Side-chain swaps in a minibinder against a Haloferax DUF7344 protein

The target was a DUF7344 domain-containing protein from Haloferax.

Target sequence: MVAAAPPRLDEAFDALGNVHRRRLLMGLRRRRRARLDAATRDAAGGGGRDRDRLKVELFHVHLPKLADAGFVEWNRRRGSVACGPRFDEIEPLLRFLDEDAGELSAGGCD

Starting minibinder: DDADEDDRRIRRQIRQLRRRLIRIAKAPHGSSSIRDIKDILRQMRRVARKLRRFIRRHGLEDDEEAIDLMDLLAVMALVAKRLFRRLQRQ

Backbone model:
């Protein structure tokens, strides 16, 4: 069996280069799909950022970027986002980042 | 100013390491790639220390871009370690 080619790392690094995109993708790893409001909550995390502005940025910038790379399937009309056809290429990186967060909270969660 | 210069230098070092990793991932070549990955991992540790010091010095622990850079380095390190293990199994 031929070993799987590594993911397109430049696209992966670009997708993960923004905290809101990372948090959104981390949320999709668990949920598989979400409405825009839930995706915005995931992308914001526990921060005090203006969620209305973040929602506009997700709609016009982040979700189109992730959809173009194939990491999400973004339906603008229905306002829904799901794991895209290339999500499995980025999922191991998301799992690694999630394990770091879990390590910090290893005492009680999950 | 000095903060802007250090920021630019750190970002440049991260881009150079990213580019080297991508090059190896596209065409891995035995022992020379293993040597290169070891060097990349060593350089990532140095850049991570520089970035952490920069973040503390300038109060950037909650800065979105600083967090992004630390997370990017962590992802790059994971990729480098996986490439290293794959090449050692040849």
């Amino acid at each position: 069996m031929v070993a799987a080619a590594p993911p397109r790392l430049d696209e992966a690094f670009d997708a993960l280069g923004n905290v809101h995109r990372r948090r959104l993708l981390m949320g999709l790893r668990r949920r598989r799909r979400a409405r825009l409001d839930a995706a915005t909550r995931d992308a914001a995390g526990g921060g005090g950022r203006d969620r209305d502005r973040l929602k506009v940025e997700l709609f016009h910038v982040h979700l189109p970027k992730l959809a173009d790379a194939g990491f999400v399937e973004w339906n603008r009309r229905r306002g829904s986002v799901a794991c895209g056809p290339r999500f499995d290429e980025i999922e191991p990186l998301l799992r690694f980042l999630d394990e770091d967060a879990g390590e910090l909270s290893a005492g009680g969660c999950d | 100013d000095d903060a802007d210069e250090d920021d630019r230098r750190i970002r440049r070092q991260i881009r150079q390491l990213r580019r080297r990793l991508i090059r190896i991932a596209k065409a891995p070549h035995g022992s020379s790639s293993i040597r290169d990955i070891k060097d990349i991992l060593r350089q990532m540790r140095r850049v991570a220390r520089k970035l952490r010091r920069f973040i503390r010095r300038h109060g950037l622990e909650d800065d979105e871009e600083a967090i992004d850079l630390m997370d990017l380095l962590a992802v790059m390190a994971l990729v480098a370690k996986r490439l290293f293990r794959r090449l050692q199994r040849q």

Every structure and binding outcome here was computed rather than measured, so each is at best a reasonable guess.

The first trial made two swaps in the binder's third helix, Asp71Val and Ala74Glu, and predicted binding was far stronger. Asp71 had formed a salt bridge with target Arg22; valine still lay against that residue and also reached target Leu97. Ala74 had only grazed target Phe96, whereas the longer glutamate rested against both Phe96 and Leu104. Added nonpolar contact probably outweighed the loss of two salt bridges, Asp71's and one from binder Glu64 to target Arg49, though neither swap could be credited alone. This design became the current lead.

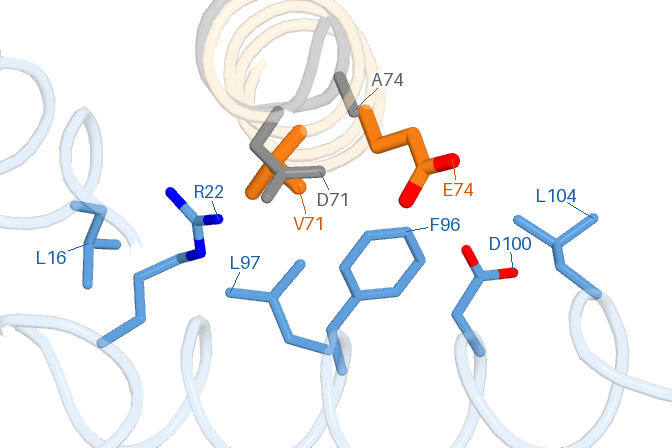
Asp71Val and Ala74Glu near target Arg22, Phe96, Leu97 and Leu104, with old side chains gray, new ones orange and target residues blue. Throughout, dashed lines are the polar contacts of just the one model drawn; only those that persist from model to model count as bonds in the text.

Trial 2, Ala25Leu in the first helix, ranked far lower than the current lead. Alanine had just brushed target Leu9. Leucine met target Phe13 and Phe96, but the binder shifted, and its Arg18 and Asp68 lost their hydrogen bonds to the target backbone. The larger side chain apparently did not fit the original arrangement, so alanine stayed.

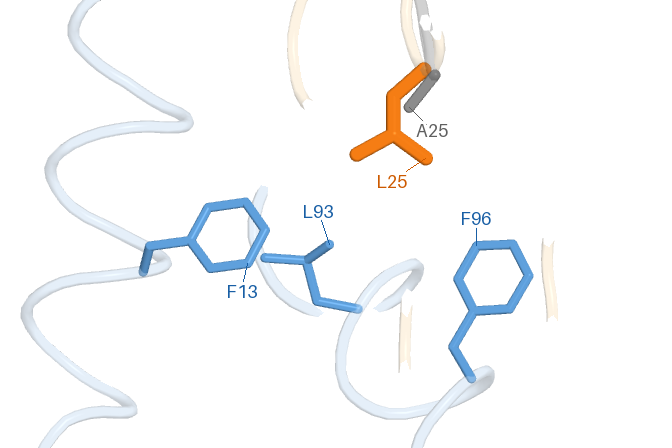
Ala25Leu near target Phe13, Leu93 and Phe96, with the old binder laid onto the new pose.

In trial 3, Val79Leu in the third helix was predicted to diminish binding greatly. Valine had nestled against target Leu9 and Phe13, while the variant could not be placed reliably on the target. Both side chains are hydrophobic, which suggested a problem of length or shape. The swap was dropped.

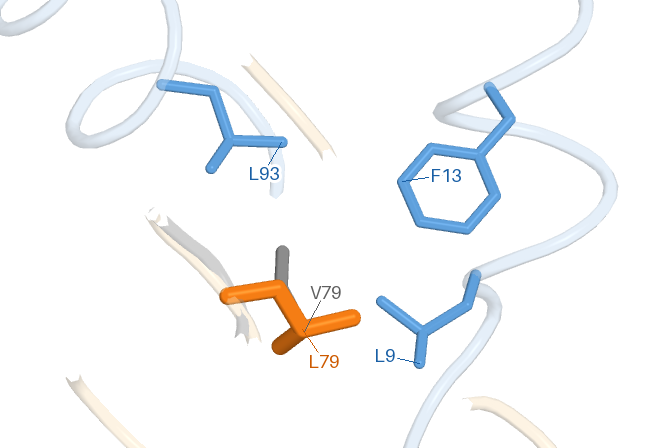
Val79Leu laid onto the earlier pose, beside target Leu9, Phe13 and Leu93.

Trial 4 paired Leu21Tyr with Lys26Met in the first helix, and computed binding went down sharply. Leu21 had lightly touched target Phe13, and Lys26 had no consistent partner. No dependable complex emerged, and the pair was discarded. Tyrosine may have crowded target Phe13, but the two effects could not be separated.

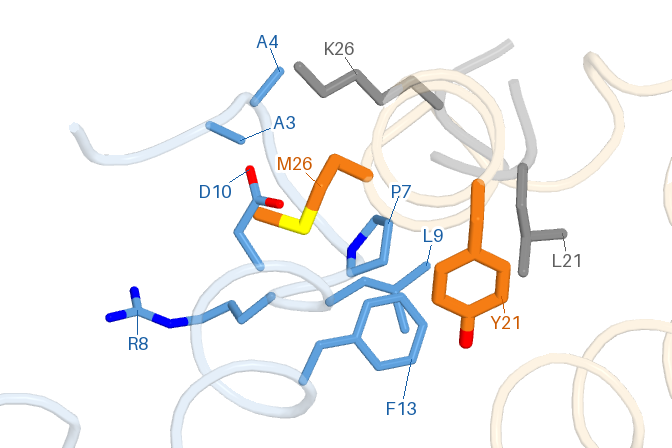
Leu21Tyr and Lys26Met laid onto the earlier pose, near target Leu9, Asp10 and Phe13.

With Ile22Val in the first helix and Asp68Gly in the third, trial 5 ranked far lower. Ile22 had leaned on target Asp10 and Phe13. Asp68 had sat against target Gly17 and Asn18, hydrogen-bonded to the Val19 backbone and formed a salt bridge with Arg22. The variant's placement was uncertain, and neither swap was kept. Glycine lacks a side chain and tends to destabilize helices, making it a plausible cause, although the shorter valine may have contributed.

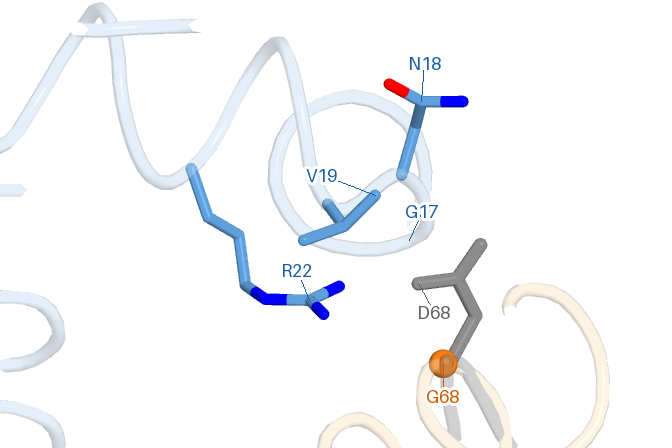
Asp68Gly laid onto the earlier pose, with target Gly17, Asn18, Val19 and Arg22.

Trial 6 introduced Met76Tyr in the third helix, and predicted binding was much weaker. The flexible methionine had fitted against target Phe13; with tyrosine, the binder found no convincing position. A rigid ring with a polar tip probably suited this nonpolar spot poorly, and methionine remained.

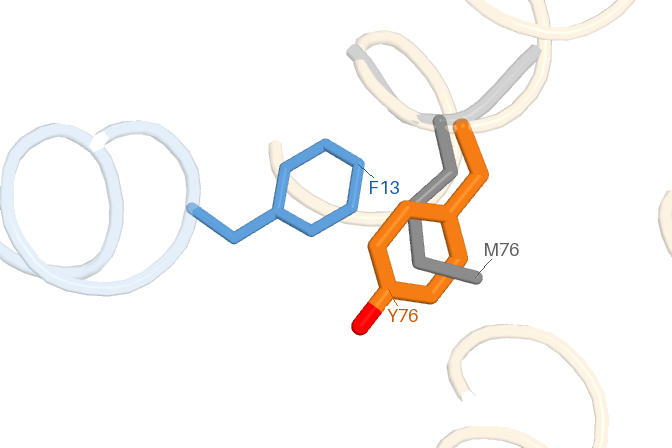
Met76Tyr laid onto the earlier pose, next to target Phe13.

Lys81Arg, near the end of the third helix, was predicted to boost binding in trial 7. Lysine had made no lasting contact, but arginine formed a salt bridge with target Glu103. Since the charge was unchanged, the gain may have come from arginine's longer reach and broad head group, which pairs well with a carboxylate. The swap joined the current lead.

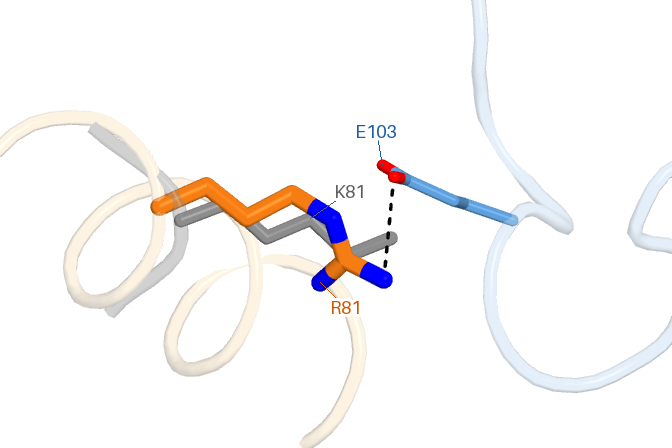
Lys81Arg with target Glu103.

In trial 8, Glu74Tyr sent computed binding far down. In the current lead, this glutamate lay against target Phe96, Gly102 and Leu104 and hydrogen-bonded to the backbone of Glu103 and Leu104. Tyrosine gave no trustworthy pose, perhaps because its ring was too bulky so close to the target backbone. Glutamate was retained.

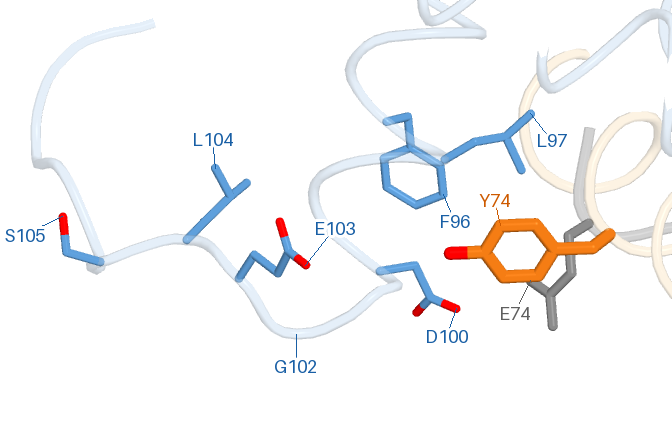
Glu74Tyr among target Phe96, Gly102, Glu103 and Leu104.

Trial 9 tested Arg82Ile in the third helix, which ranked far lower. Arginine had only skimmed target Pro92. Isoleucine picked up target Val2, but binder Glu74 lost contact with target Phe96, and binder Val75 with target Leu93. A new contact at the edge seemed a poor exchange for two central ones, and the swap was set aside.

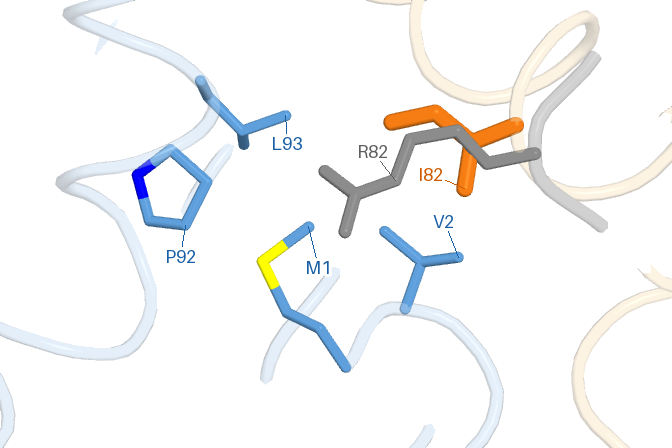
Arg82Ile near target Val2, Pro92 and Leu93.

Arg18Ser in the first helix left predicted binding far weaker in trial 10. Arginine had formed salt bridges with target Asp10 and Asp14, hydrogen-bonded to the Asp10 backbone and rested on Phe13. Short, neutral serine presumably could not span this acidic patch. The variant lacked a reliable pose and was not kept.

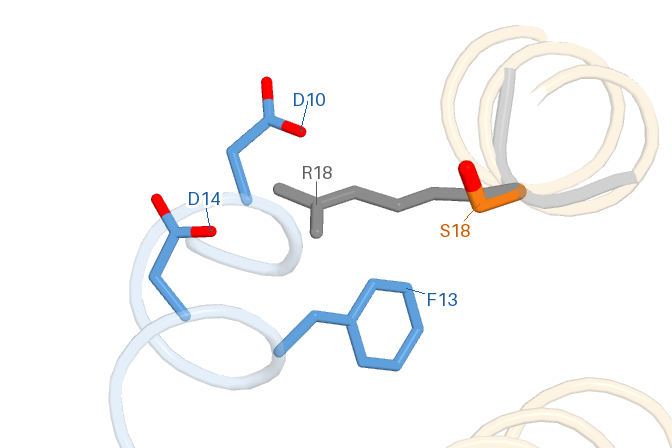
Arg18Ser laid onto the earlier pose, facing target Asp10, Phe13 and Asp14.

Trial 11 reversed a charge early in the third helix with Glu64Lys, which was predicted to diminish binding severely. Glutamate had contacted target Val19, and the lysine variant could not be positioned with confidence. Nearby target arginines might have disfavored lysine, but the contact itself did not explain so large a drop. The current lead stood.

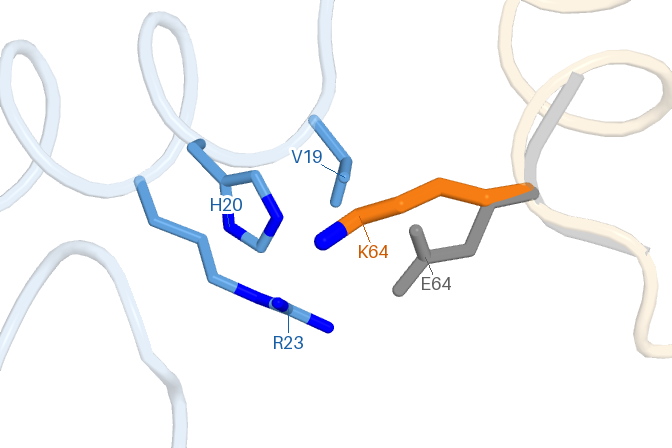
Glu64Lys laid onto the earlier pose, near target Val19, His20 and Arg23.

Trial 12 combined Arg18Phe with Met76Tyr and ranked far lower. No credible complex was found, and both swaps were dropped. Phenylalanine could not replace arginine's salt bridges to target Asp10 and Asp14. However, Met76Tyr, beside target Phe13, had already caused a large drop alone, so the cost of Arg18Phe remained unknown.

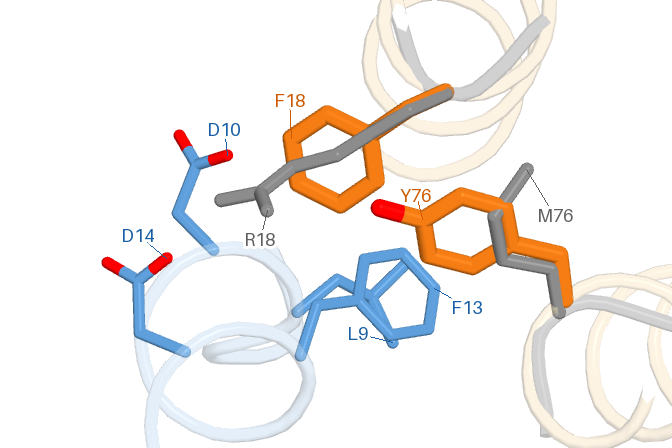
Arg18Phe and Met76Tyr laid onto the earlier pose, with target Asp10, Phe13 and Asp14.

After Lys26Arg in trial 13, computed binding was about the same. In the current lead, lysine touched target Pro6, whereas arginine found no regular partner. Binder Glu74 also lost its contact with target Gly102 and its hydrogen bonds to the Glu103 and Leu104 backbone, suggesting that these were not essential. Lysine stayed.

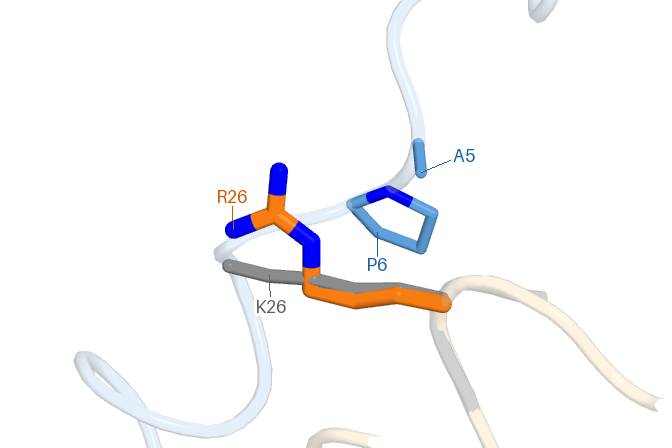
Lys26Arg beside target Ala5 and Pro6.

Trial 14 made the swap Leu78His in the third helix, and computed binding went up. Leucine had contacted target Leu93 and Phe96, while histidine kept only Phe96. Meanwhile, target Leu104 exchanged binder Ala77 for Met70 as a neighbor. A favorable pairing of the histidine and phenylalanine rings was possible, though the contacts did not clearly explain the gain. The swap was carried into the current lead.

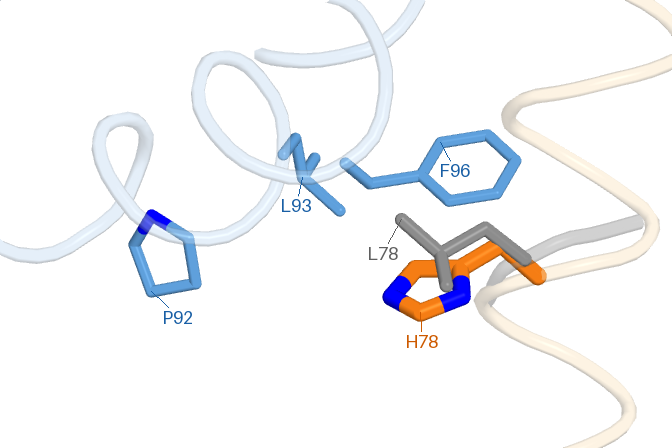
Leu78His with target Pro92, Leu93 and Phe96.

In trial 15, Glu64Arg and Ile67Glu in the third helix left predicted binding essentially unchanged. Arg64 kept the contact with target Val19 and added a hydrogen bond to His20, while either residue at position 67 only grazed target Arg22. Unlike in the Glu64Lys trial, a positive charge at position 64 was tolerated, whether because of arginine's hydrogen bond, the accompanying glutamate or the changed lead. Neither swap was adopted.

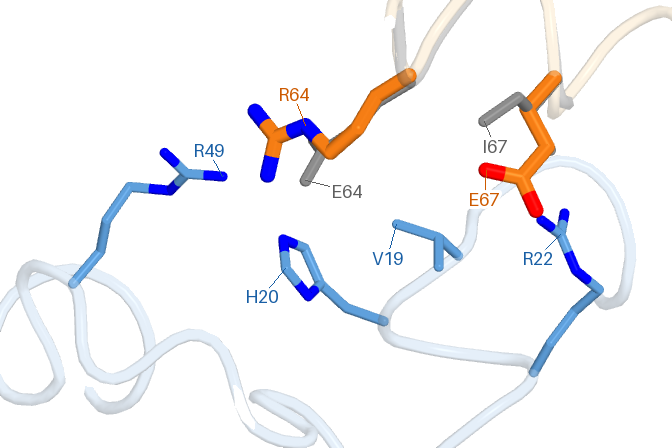
Glu64Arg and Ile67Glu near target Val19, His20, Arg22 and Arg49.

Trial 16, Glu74Asn, ranked about level with the current lead. Asparagine preserved the contact with target Phe96 and the hydrogen bond to the Leu104 backbone, and added one to the Gly102 backbone. However, neither it nor binder Met70 lay against target Leu104 any longer, and binder Arg52 lost its links to target Leu104 and Ser105. Gains and losses appeared to cancel, and glutamate remained.

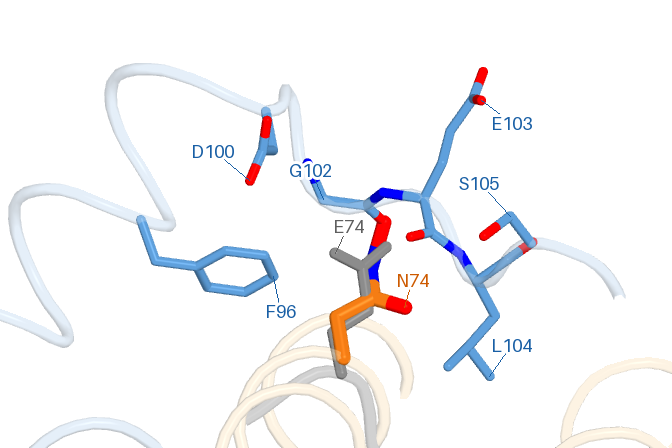
Glu74Asn among target Phe96, Gly102, Leu104 and Ser105.

The best design came from trial 14. It carried Asp71Val, Ala74Glu, Leu78His and Lys81Arg, had a confidently modelled interface, and was predicted to bind far more strongly than the starting design.

Final sequence: DDADEDDRRIRRQIRQLRRRLIRIAKAPHGSSSIRDIKDILRQMRRVARKLRRFIRRHGLEDDEEAIDLMVLLEVMAHVARRLFRRLQRQ

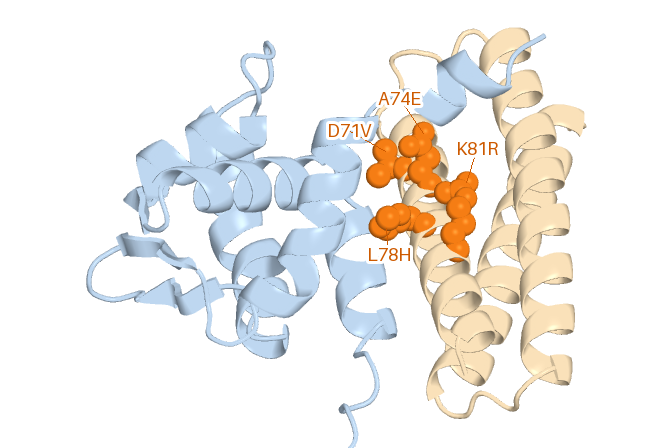
The whole final complex, with the target pale blue, the binder pale orange and side chains that differ from the start as orange spheres.

Overall, the predictions favored a closely fitted nonpolar surface around target Phe13, supplied by binder Leu21, Ile22, Leu72, Val75, Met76 and Val79. Charged residues flanked it: binder Arg18 faced target Asp10 and Asp14, and binder Asp68 faced target Arg22. Toward target Phe96, Leu97 and Leu104, the preferred binder residues were valine at 71 together with a modestly sized polar residue at 74 (glutamate or asparagine), and histidine at 78. Arginine was favored over lysine at 81, although its salt bridge was not among the final modelled contacts.

The predictions argued against extra bulk at binder positions 25, 76 and 79, and against tyrosine at 74, serine at 18, lysine at 64 and isoleucine at 82. Tyrosine at 21 and glycine at 68 were also suspect, though tested only alongside other swaps. The favored binder left the packing around target Phe13 undisturbed and refined the third helix where it faced the target's C-terminal region.